# Nanobody substitutions against a DUF1540 domain-containing protein

This site asks a binder to handle two kinds of chemistry at once. Polar loops present a glutamate, asparagines and backbone groups, which need partners if they are to give up water. Nearby, helical segments and an adjoining loop offer methionine, alanine and proline surfaces suited to nonpolar contact. The target is a DUF1540 domain-containing protein from the Terrabacteria group, possibly a single domain of it, and the binder is a nanobody.

Target sequence: MATRVDCNARTCGYNENSKCNKKNIDVEGLFAKSKIGTFCQSFKNPHDSQNLMKEIASEMTGGDNVIHVSCSANYCVYNKDNYCSAREITVGNEEAKYRSETQCDSFKLR

Starting nanobody: DVQLQESGGGLVQAGGSLRLSCAASGSTSSIIKMGWWRQAPGKEREFVARIFRDGITYLADSVKGRFTISIDSAENTLALQMNRLKPEDTAVYYCFAKSYGSYWGQGTQVTVSS

In silico complex, binder last:
């Protein structure tokens, strides 16, 4: 199942036009009971190293809004067999500089 | 901060060509990629092409083989060469740059008449 992913984490190299431009992403949140306990594991800041910029360049897509989202947040209502079943999600935080500062704003506790 | 100024838009007949330019000014040494997105009336903004600092390019399937993206690093000028234009290419074309933040131009209109 494919999900539309809006992304506010502007420092992520896959972010372009406030959307995620990666074919597949991993959201972590095992044992999270709120969005604060989740984060996008796929987040990469291209300024952290030259190798990251090259990795991002090789993996970026052409603006596909529909993404396969793997998710470990077992307590989220949208988690089905470790995949996101939501038709769309939003990844925040706008001020994130590191992957641990991102979160799934669409998280909804069972 | 980065400032972007597009130019080169206009009216062209189907089958024709246009060359869009985008001049970048300000804090340009930290730019890691530049590109183009477009928006037709009533549609969401759509990816066209991007180029990274190291020269890696990616074009949308709908323009592959017809459009070419390039950058003159000495002049910090992004170009989009658009050949074999179709009415479906009619849109406002926006220049985009990413550095520590994301920056957009004001857009330039491209109209392709049949």
């Amino acid at each position: 199942m494919a999900t539309r992913v809006d992304c506010n984490a502007r420092t992520c190299g896959y972010n372009e036009n406030s959307k995620c431009n990666k074919k597949n992403i991993d959201v972590e949140g095992l044992f999270a009971k709120s969005k604060i306990g989740t984060f996008c594991q796929s987040f990469k800041n291209p300024h952290d190293s030259q190798n990251l910029m090259k990795e991002i360049a090789s993996e970026m897509t052409g603006g596909d809004n529909v993404i396969h989202v793997s998710c470990s947040a077992n307590y989220c209502v949208y988690n089905k067999d470790n995949y996101c079943s939501a038709r769309e999600i939003t990844v925040g935080n706008e001020e994130a500089k590191y992957r641990s500062e991102t979160q799934c704003d669409s998280f909804k506790l069972r | 901060d980065v400032q972007l100024q597009e130019s080169g838009g206009g009216l062209v007949q189907a089958g024709g060509s246009l060359r869009l330019s985008c001049a970048a000014s300000g804090s340009t040494s930290s730019i890691i990629k530049m590109g183009w997105w477009r928006q037709a009336p009533g549609k969401e903004r759509e990816f066209v092409a991007r180029i990274f600092r190291d020269g890696i390019t990616y074009l949308a399937d709908s323009v592959k083989g017809r459009f070419t993206i390039s950058i003159d690093s000495a002049e910090n000028t992004l170009a989009l060469q658009m050949n074999r234009l179709k009415p479906e290419d009619t849109a406002v074309y926006y220049c985009f740059a990413k550095s520590y933040g994301s920056y957009w131009g004001q857009g330039t209109q491209v109209t392709v008449s049949s």

Every structure and outcome here is a computational prediction, untested by experiment. Numbering runs sequentially along each chain and follows no antibody scheme.

In the starting model, the nanobody's K33 and R50 form salt bridges with target E16, while its framework residues W37 and W104 lie against target N17. Binder I32, F52 and I56 cover the helical surface, and binder S99 and Y100 meet target H47. Each trial makes two substitutions in the incumbent, the best design so far, and is compared with it.

## Trial 1: K to R at position 33, Y to K at position 58

This variant outperforms the starting design in silico and becomes the incumbent. In CDR1, R33 keeps the lysine's salt bridge to target E16, its hydrogen bond to the G13 backbone and its contact with M60, and adds a hydrogen bond to the N15 backbone. Arginine's broad guanidinium group is well suited to serving several acceptors at once.

In CDR2, Y58 rests on target T61 and G62, whereas K58 only grazes that loop. Binder F52 also loses contact with target I56. The arginine is the likelier source of the gain, though neither substitution is tested alone.

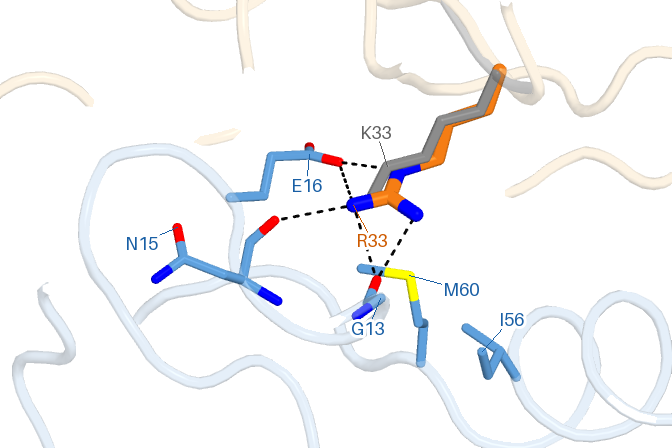
K to R at position 33, with the old side chain gray, the new one orange, and target G13, N15, E16, I56 and M60 blue. In every panel, a dashed line is a polar contact in that particular model; the text counts only contacts that most of the models share.

## Trial 2: F to L at position 52, Y to W at position 100

Predicted binding is much weaker, and the variant has no reliable placement on the target. In the incumbent, F52 of CDR2 lies on target A57 and M60, and Y100 of CDR3 on target H47. Leucine gives up a flat aromatic face and tryptophan needs more room, so either could be responsible.

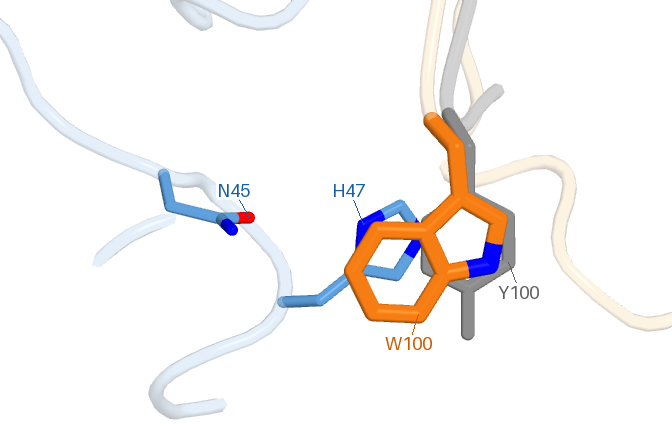
Y to W at position 100, near target N45 and H47.

## Trial 3: I to T at position 32, Y to F at position 100

The score is about level, and the incumbent stays. In CDR1, T32 keeps the isoleucine's contacts with target P46 and M53 and also meets H47. Binder F100 sits against target H47 as the tyrosine does. This suggests that the tyrosine hydroxyl is dispensable and that a smaller branched residue can serve at 32.

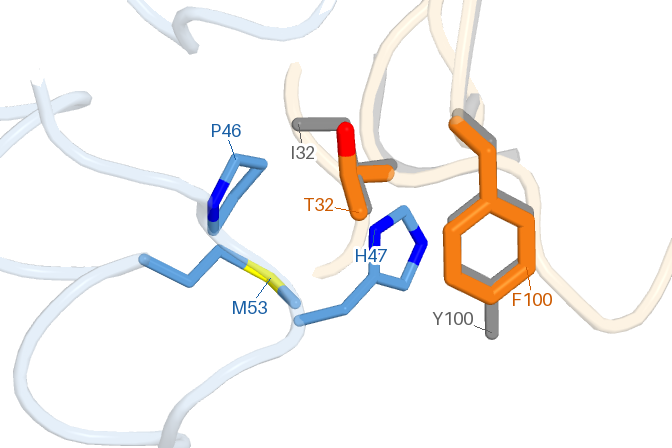
I to T at position 32 and Y to F at position 100, with target P46, H47 and M53.

## Trial 4: R to Y at position 33, K to R at position 58

The pair underperforms badly in silico, and its binding geometry is uncertain. Tyrosine cannot reproduce R33's salt bridge to target E16, while the substitution at 58 conserves charge at a position that hardly reaches the target. Position 33 is therefore the stronger suspect.

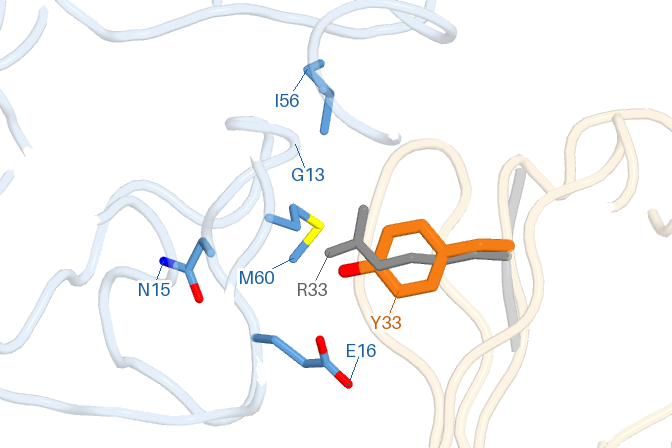
R to Y at position 33, with target G13, N15, E16, I56 and M60.

## Trial 5: K to N at position 98, Y to H at position 100

Predicted binding is stronger, and both CDR3 substitutions join R33 and K58 in the new incumbent. K98 hydrogen-bonds to the target backbone at R10, C12 and N15, but the shorter N98 merely brushes N15. Binder H100 preserves the ring contact with target H47.

The contacts do not explain the gain, since hydrogen bonds disappear. Removing a positive charge near target R10 might help, but the two substitutions cannot be separated.

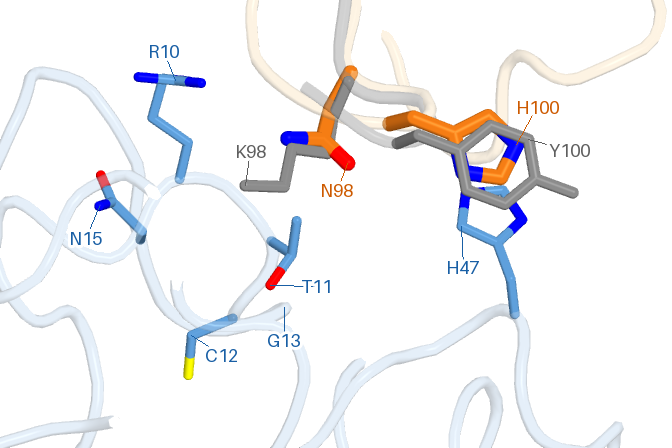
K to N at position 98 and Y to H at position 100, with target R10, T11, C12, G13, N15 and H47.

## Trial 6: K to P at position 58, S to M at position 102

By the score, this design is far inferior. P58 makes no consistent target contact, and nearby binder I56 loses its contact with target A57, perhaps because proline distorts CDR2. In CDR3, the serine's faint contact with target N15 gives way to M102 lying against E16. That puts a nonpolar group beside a carboxylate, which may also be costly.

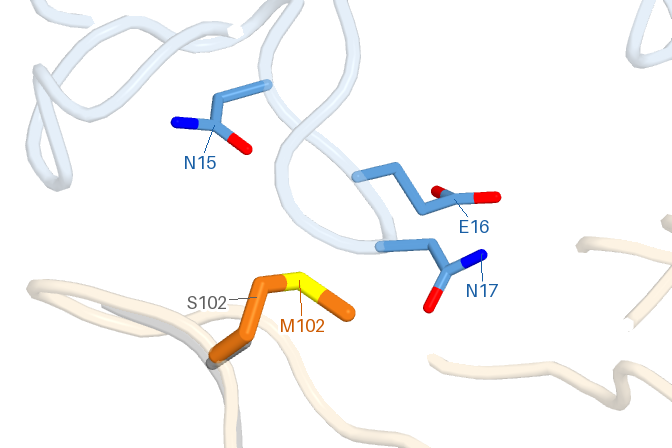
S to M at position 102, near target N15, E16 and N17.

## Trial 7: F to L at position 52, G to N at position 101

The variant strongly underperforms in silico, with no dependable model of the complex. Leucine again replaces the ring over target A57 and M60. Binder G101 scarcely contacts target R10, but glycine may permit a CDR3 conformation that asparagine disfavors.

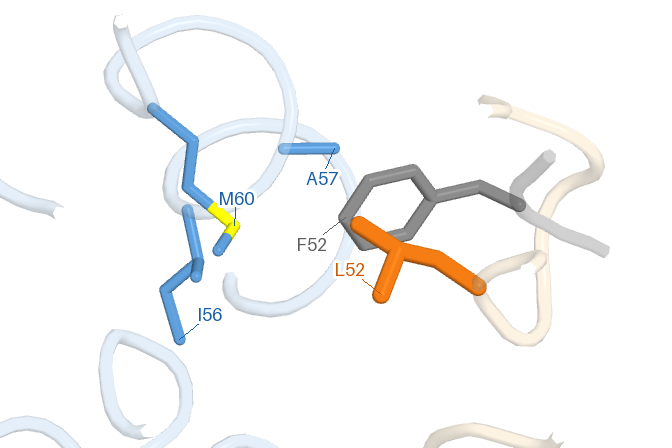
F to L at position 52, with target I56, A57 and M60.

## Trial 8: I to V at position 32, R to Y at position 33

Predicted binding is much weaker. V32 retains target P46 and M53 and adds H47, as threonine does in trial 3. Y33 still hydrogen-bonds to the target backbone at G13 and N15 and still contacts M60, but the salt bridge to E16 is gone. Binder S99 also loses its backbone hydrogen bond to target H47. The inference is that hydrogen bonding at 33 cannot substitute for positive charge.

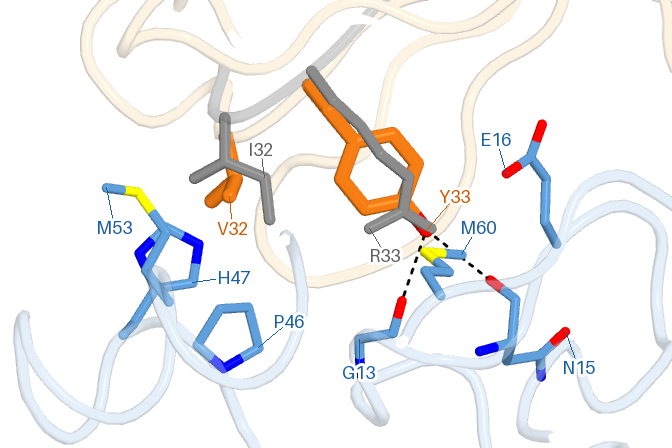
R to Y at position 33 and I to V at position 32, with target G13, N15, E16, P46, H47, M53 and M60.

## Trial 9: R to T at position 33, S to Y at position 99

These substitutions leave the design far inferior by the score. Short, neutral T33 only skims target E16 and loses the arginine's interactions with G13, N15 and M60. In CDR3, Y99 trades the backbone hydrogen bond to target H47 for a glancing contact. Binder I32 gains contact with H47, evidently too little to offset losses in both loops.

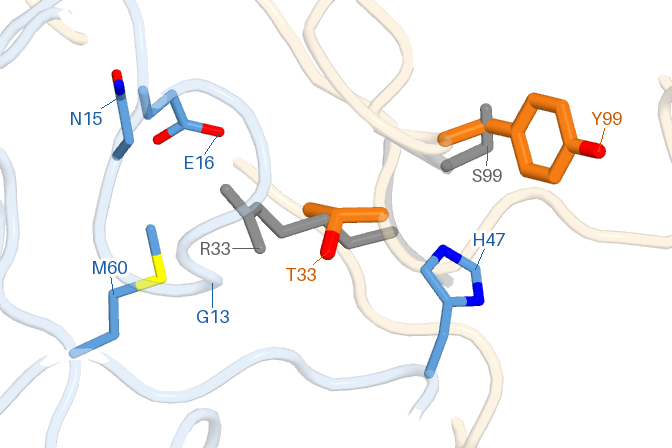
R to T at position 33 and S to Y at position 99, with target G13, N15, E16, H47 and M60.

## Trial 10: R to P at position 50, D to F at position 54

Predicted binding is far weaker, and the nanobody's position is unresolved. R50 of CDR2 forms a salt bridge with target E16, lies along M60 and hydrogen-bonds to the T61 backbone. Proline lacks that charge and reach, and may disturb the strand. Binder D54 has only marginal contact with target M53 and K54, so its replacement seems the lesser suspect.

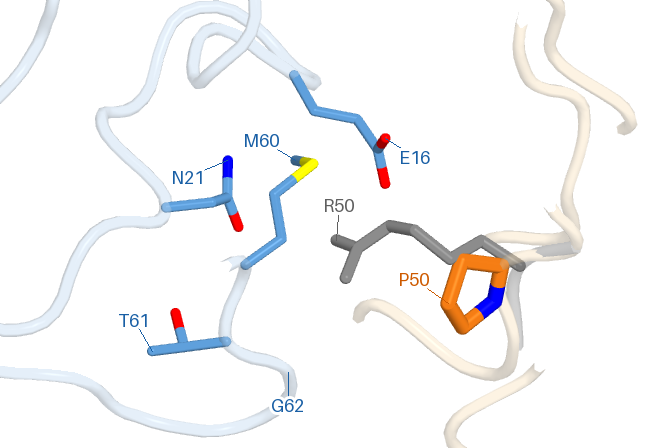
R to P at position 50, laid onto the earlier design's pose, with target E16, N21, M60, T61 and G62.

## Trial 11: R to Y at position 33, F to L at position 52

In silico, the combination underperforms by a wide margin and yields no trustworthy arrangement. It removes both a charge partner for target E16 and the ring over A57. Binder R33 and F52 both contact target M60, so that methionine's surroundings probably suffer as well.

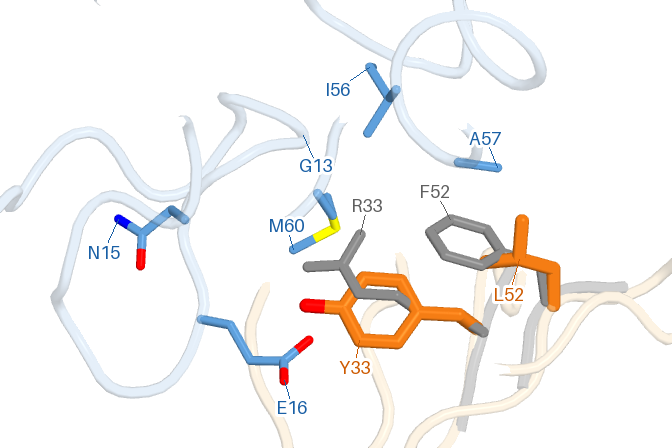
R to Y at position 33 and F to L at position 52, laid onto the earlier design's pose, with target G13, N15, E16, I56, A57 and M60.

## Trial 12: R to S at position 50, H to Q at position 100

The result is far inferior by the score, without a credible docking geometry. Serine avoids proline's backbone constraint, yet it too is neutral and too short to span target E16 and T61. This supports a need for the arginine side chain, although glutamine also removes the ring facing target H47.

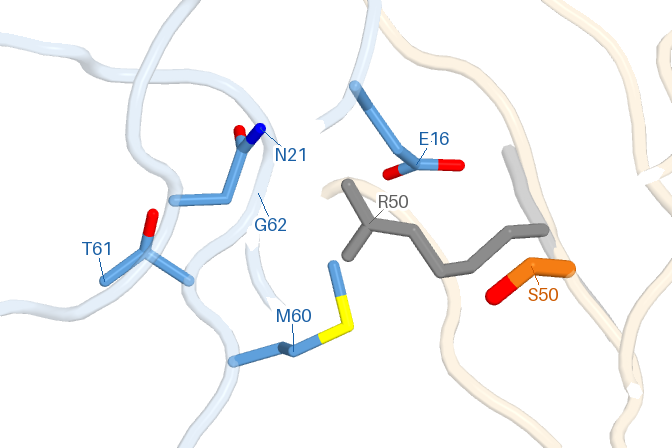
R to S at position 50, with target E16, N21, M60, T61 and G62.

## Trial 13: S to F at position 30, F to W at position 96

Predicted binding is much weaker, and the modelled placement is unreliable. S30 of CDR1 sits at the edge of the interface near target H47, while F96 of CDR3 lies against target E16. Both substitutions add bulk, and tryptophan could crowd the groups around the glutamate.

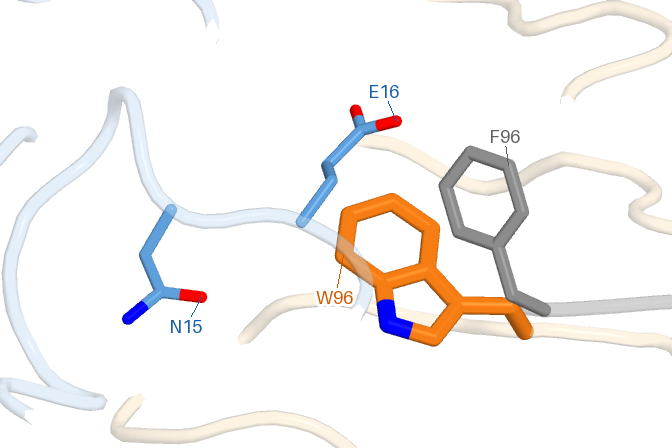
F to W at position 96, with target N15 and E16.

## Trial 14: F to D at position 52, F to L at position 96

This pair underperforms heavily in silico and settles into no convincing complex. Aspartate brings a charge to the nonpolar surface of target A57 and M60, while leucine removes the ring beside target E16. Neither larger nor smaller residues have helped at 96, though each comes with another substitution.

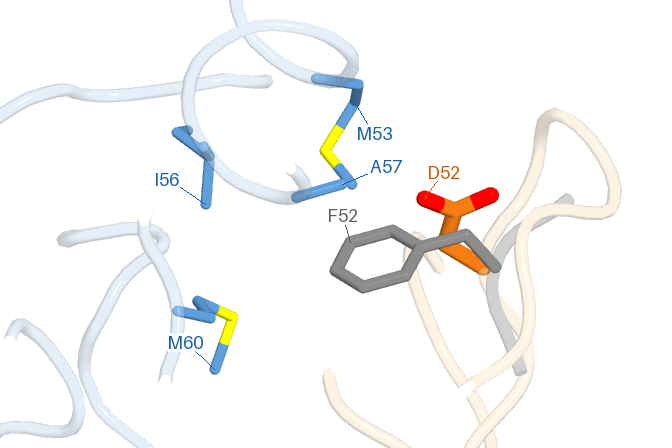
F to D at position 52, with target M53, I56, A57 and M60.

## Trial 15: F to T at position 52, H to D at position 100

By the score the variant is far inferior, and its orientation on the target is uncertain. Threonine is probably too small and polar to cover target A57 and M60. Aspartate could in principle pair with a protonated target H47, but it sacrifices the ring contact, and no benefit is evident.

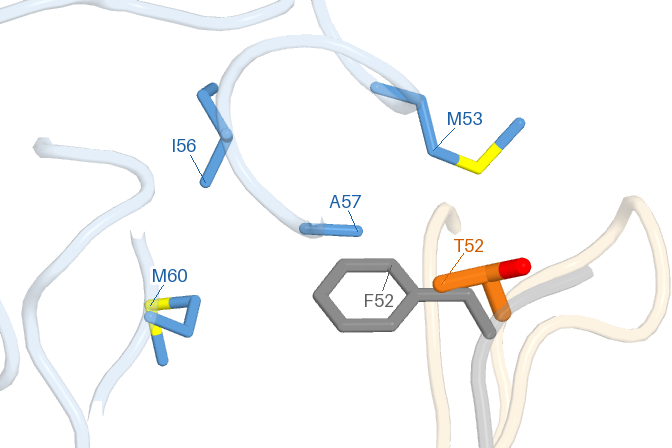
F to T at position 52, with target M53, I56, A57 and M60.

## Trial 16: F to L at position 52, S to Q at position 99

Predicted binding is again much weaker, with no well-defined bound arrangement. Glutamine could disturb the loop shape that lets S99's backbone reach target H47. However, L52 has now fared poorly with four different partners, suggesting that the patch at target A57 and M60 needs phenylalanine's size or shape as well as its hydrophobicity.

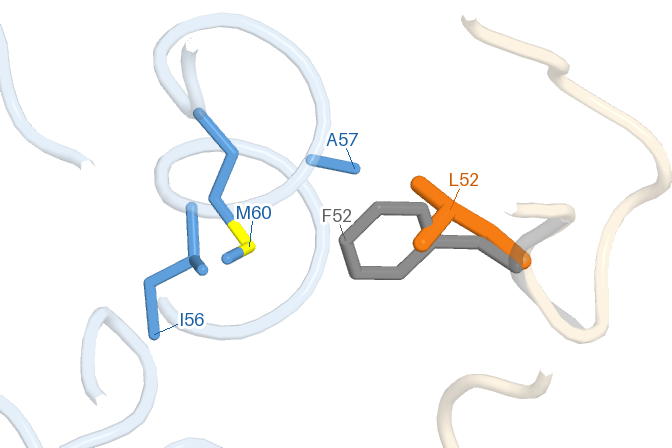
F to L at position 52, laid onto the earlier design's pose, with target I56, A57 and M60.

## Trial 17: I to G at position 32, I to P at position 56

The design underperforms sharply in silico and cannot be placed with confidence. Glycine removes the side chain covering target P46 and M53, which threonine and valine both reach. Proline replaces the CDR2 residue resting on target A57 and restricts the backbone. Both plausibly loosen the fit against the helical surface.

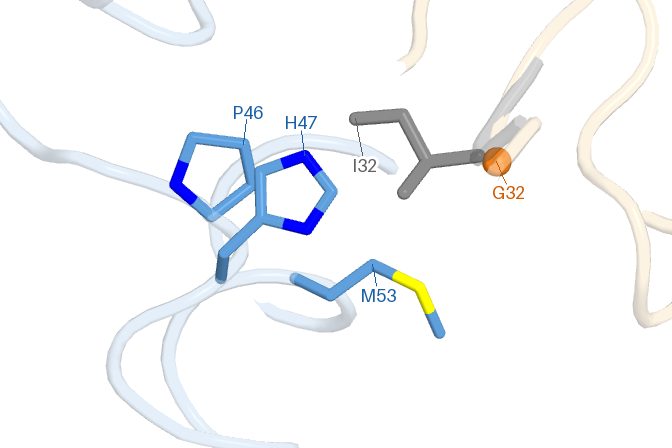
I to G at position 32, laid onto the earlier design's pose, with target P46, H47 and M53.

## Trial 18: S to A at position 30, R to E at position 33

Predicted binding is far weaker, and no reliable complex emerges. Alanine is a mild substitution at a position that only grazes target H47. Glutamate at 33 would face target E16 with a like charge and cannot donate the arginine's hydrogen bonds to G13 and N15, making it the probable cause.

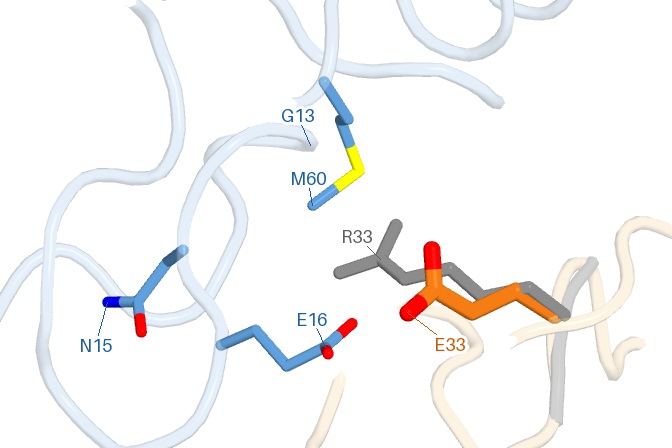
R to E at position 33, laid onto the earlier design's pose, with target G13, N15, E16 and M60.

## The resulting design

The best design is the incumbent from trial 5, carrying R33, K58, N98 and H100. It is far superior to the starting nanobody by the score, although confidence in its predicted interface is only moderate.

Final nanobody: DVQLQESGGGLVQAGGSLRLSCAASGSTSSIIRMGWWRQAPGKEREFVARIFRDGITKLADSVKGRFTISIDSAENTLALQMNRLKPEDTAVYYCFANSHGSYWGQGTQVTVSS

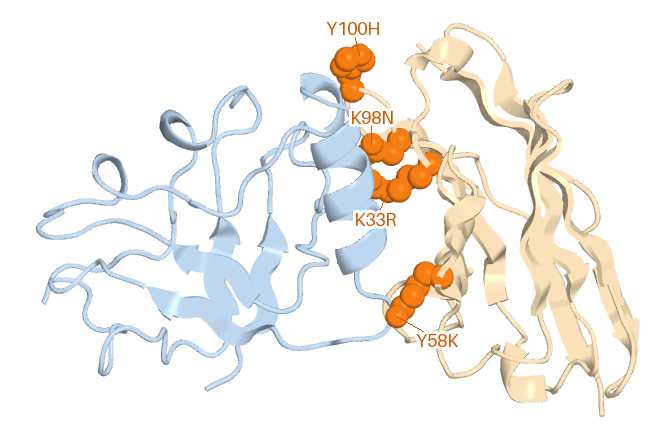
The final complex, with the target pale blue, the binder pale orange, and side chains that differ from the start as orange spheres.

## What this target wants from a binder

The predictions favor long, positively charged side chains around target E16. Arginines at binder positions 33 and 50 supply that charge, hydrogen-bond to the target backbone and lie against M60. Binder F96 and framework W37 complete the glutamate's surroundings. The framework also contributes W104 against target N17, F47 against target G62 and a salt bridge from E44 to target R4, none of them varied here.

On the helical surface, the predictions favor phenylalanine at binder position 52, isoleucine at 56 and a branched residue such as isoleucine or threonine at 32. Near target H47, they favor serine at 99 and a single ring at 100. Positions 58 and 98 can give up their original contacts within a better-scoring design.

Because substitutions come in pairs, each preference remains an inference. The predictions argue most consistently against neutral or acidic residues at 33, loss of arginine at 50 and loss of the ring at 52. More tentatively, they disfavor proline in CDR2 and added bulk beside target E16.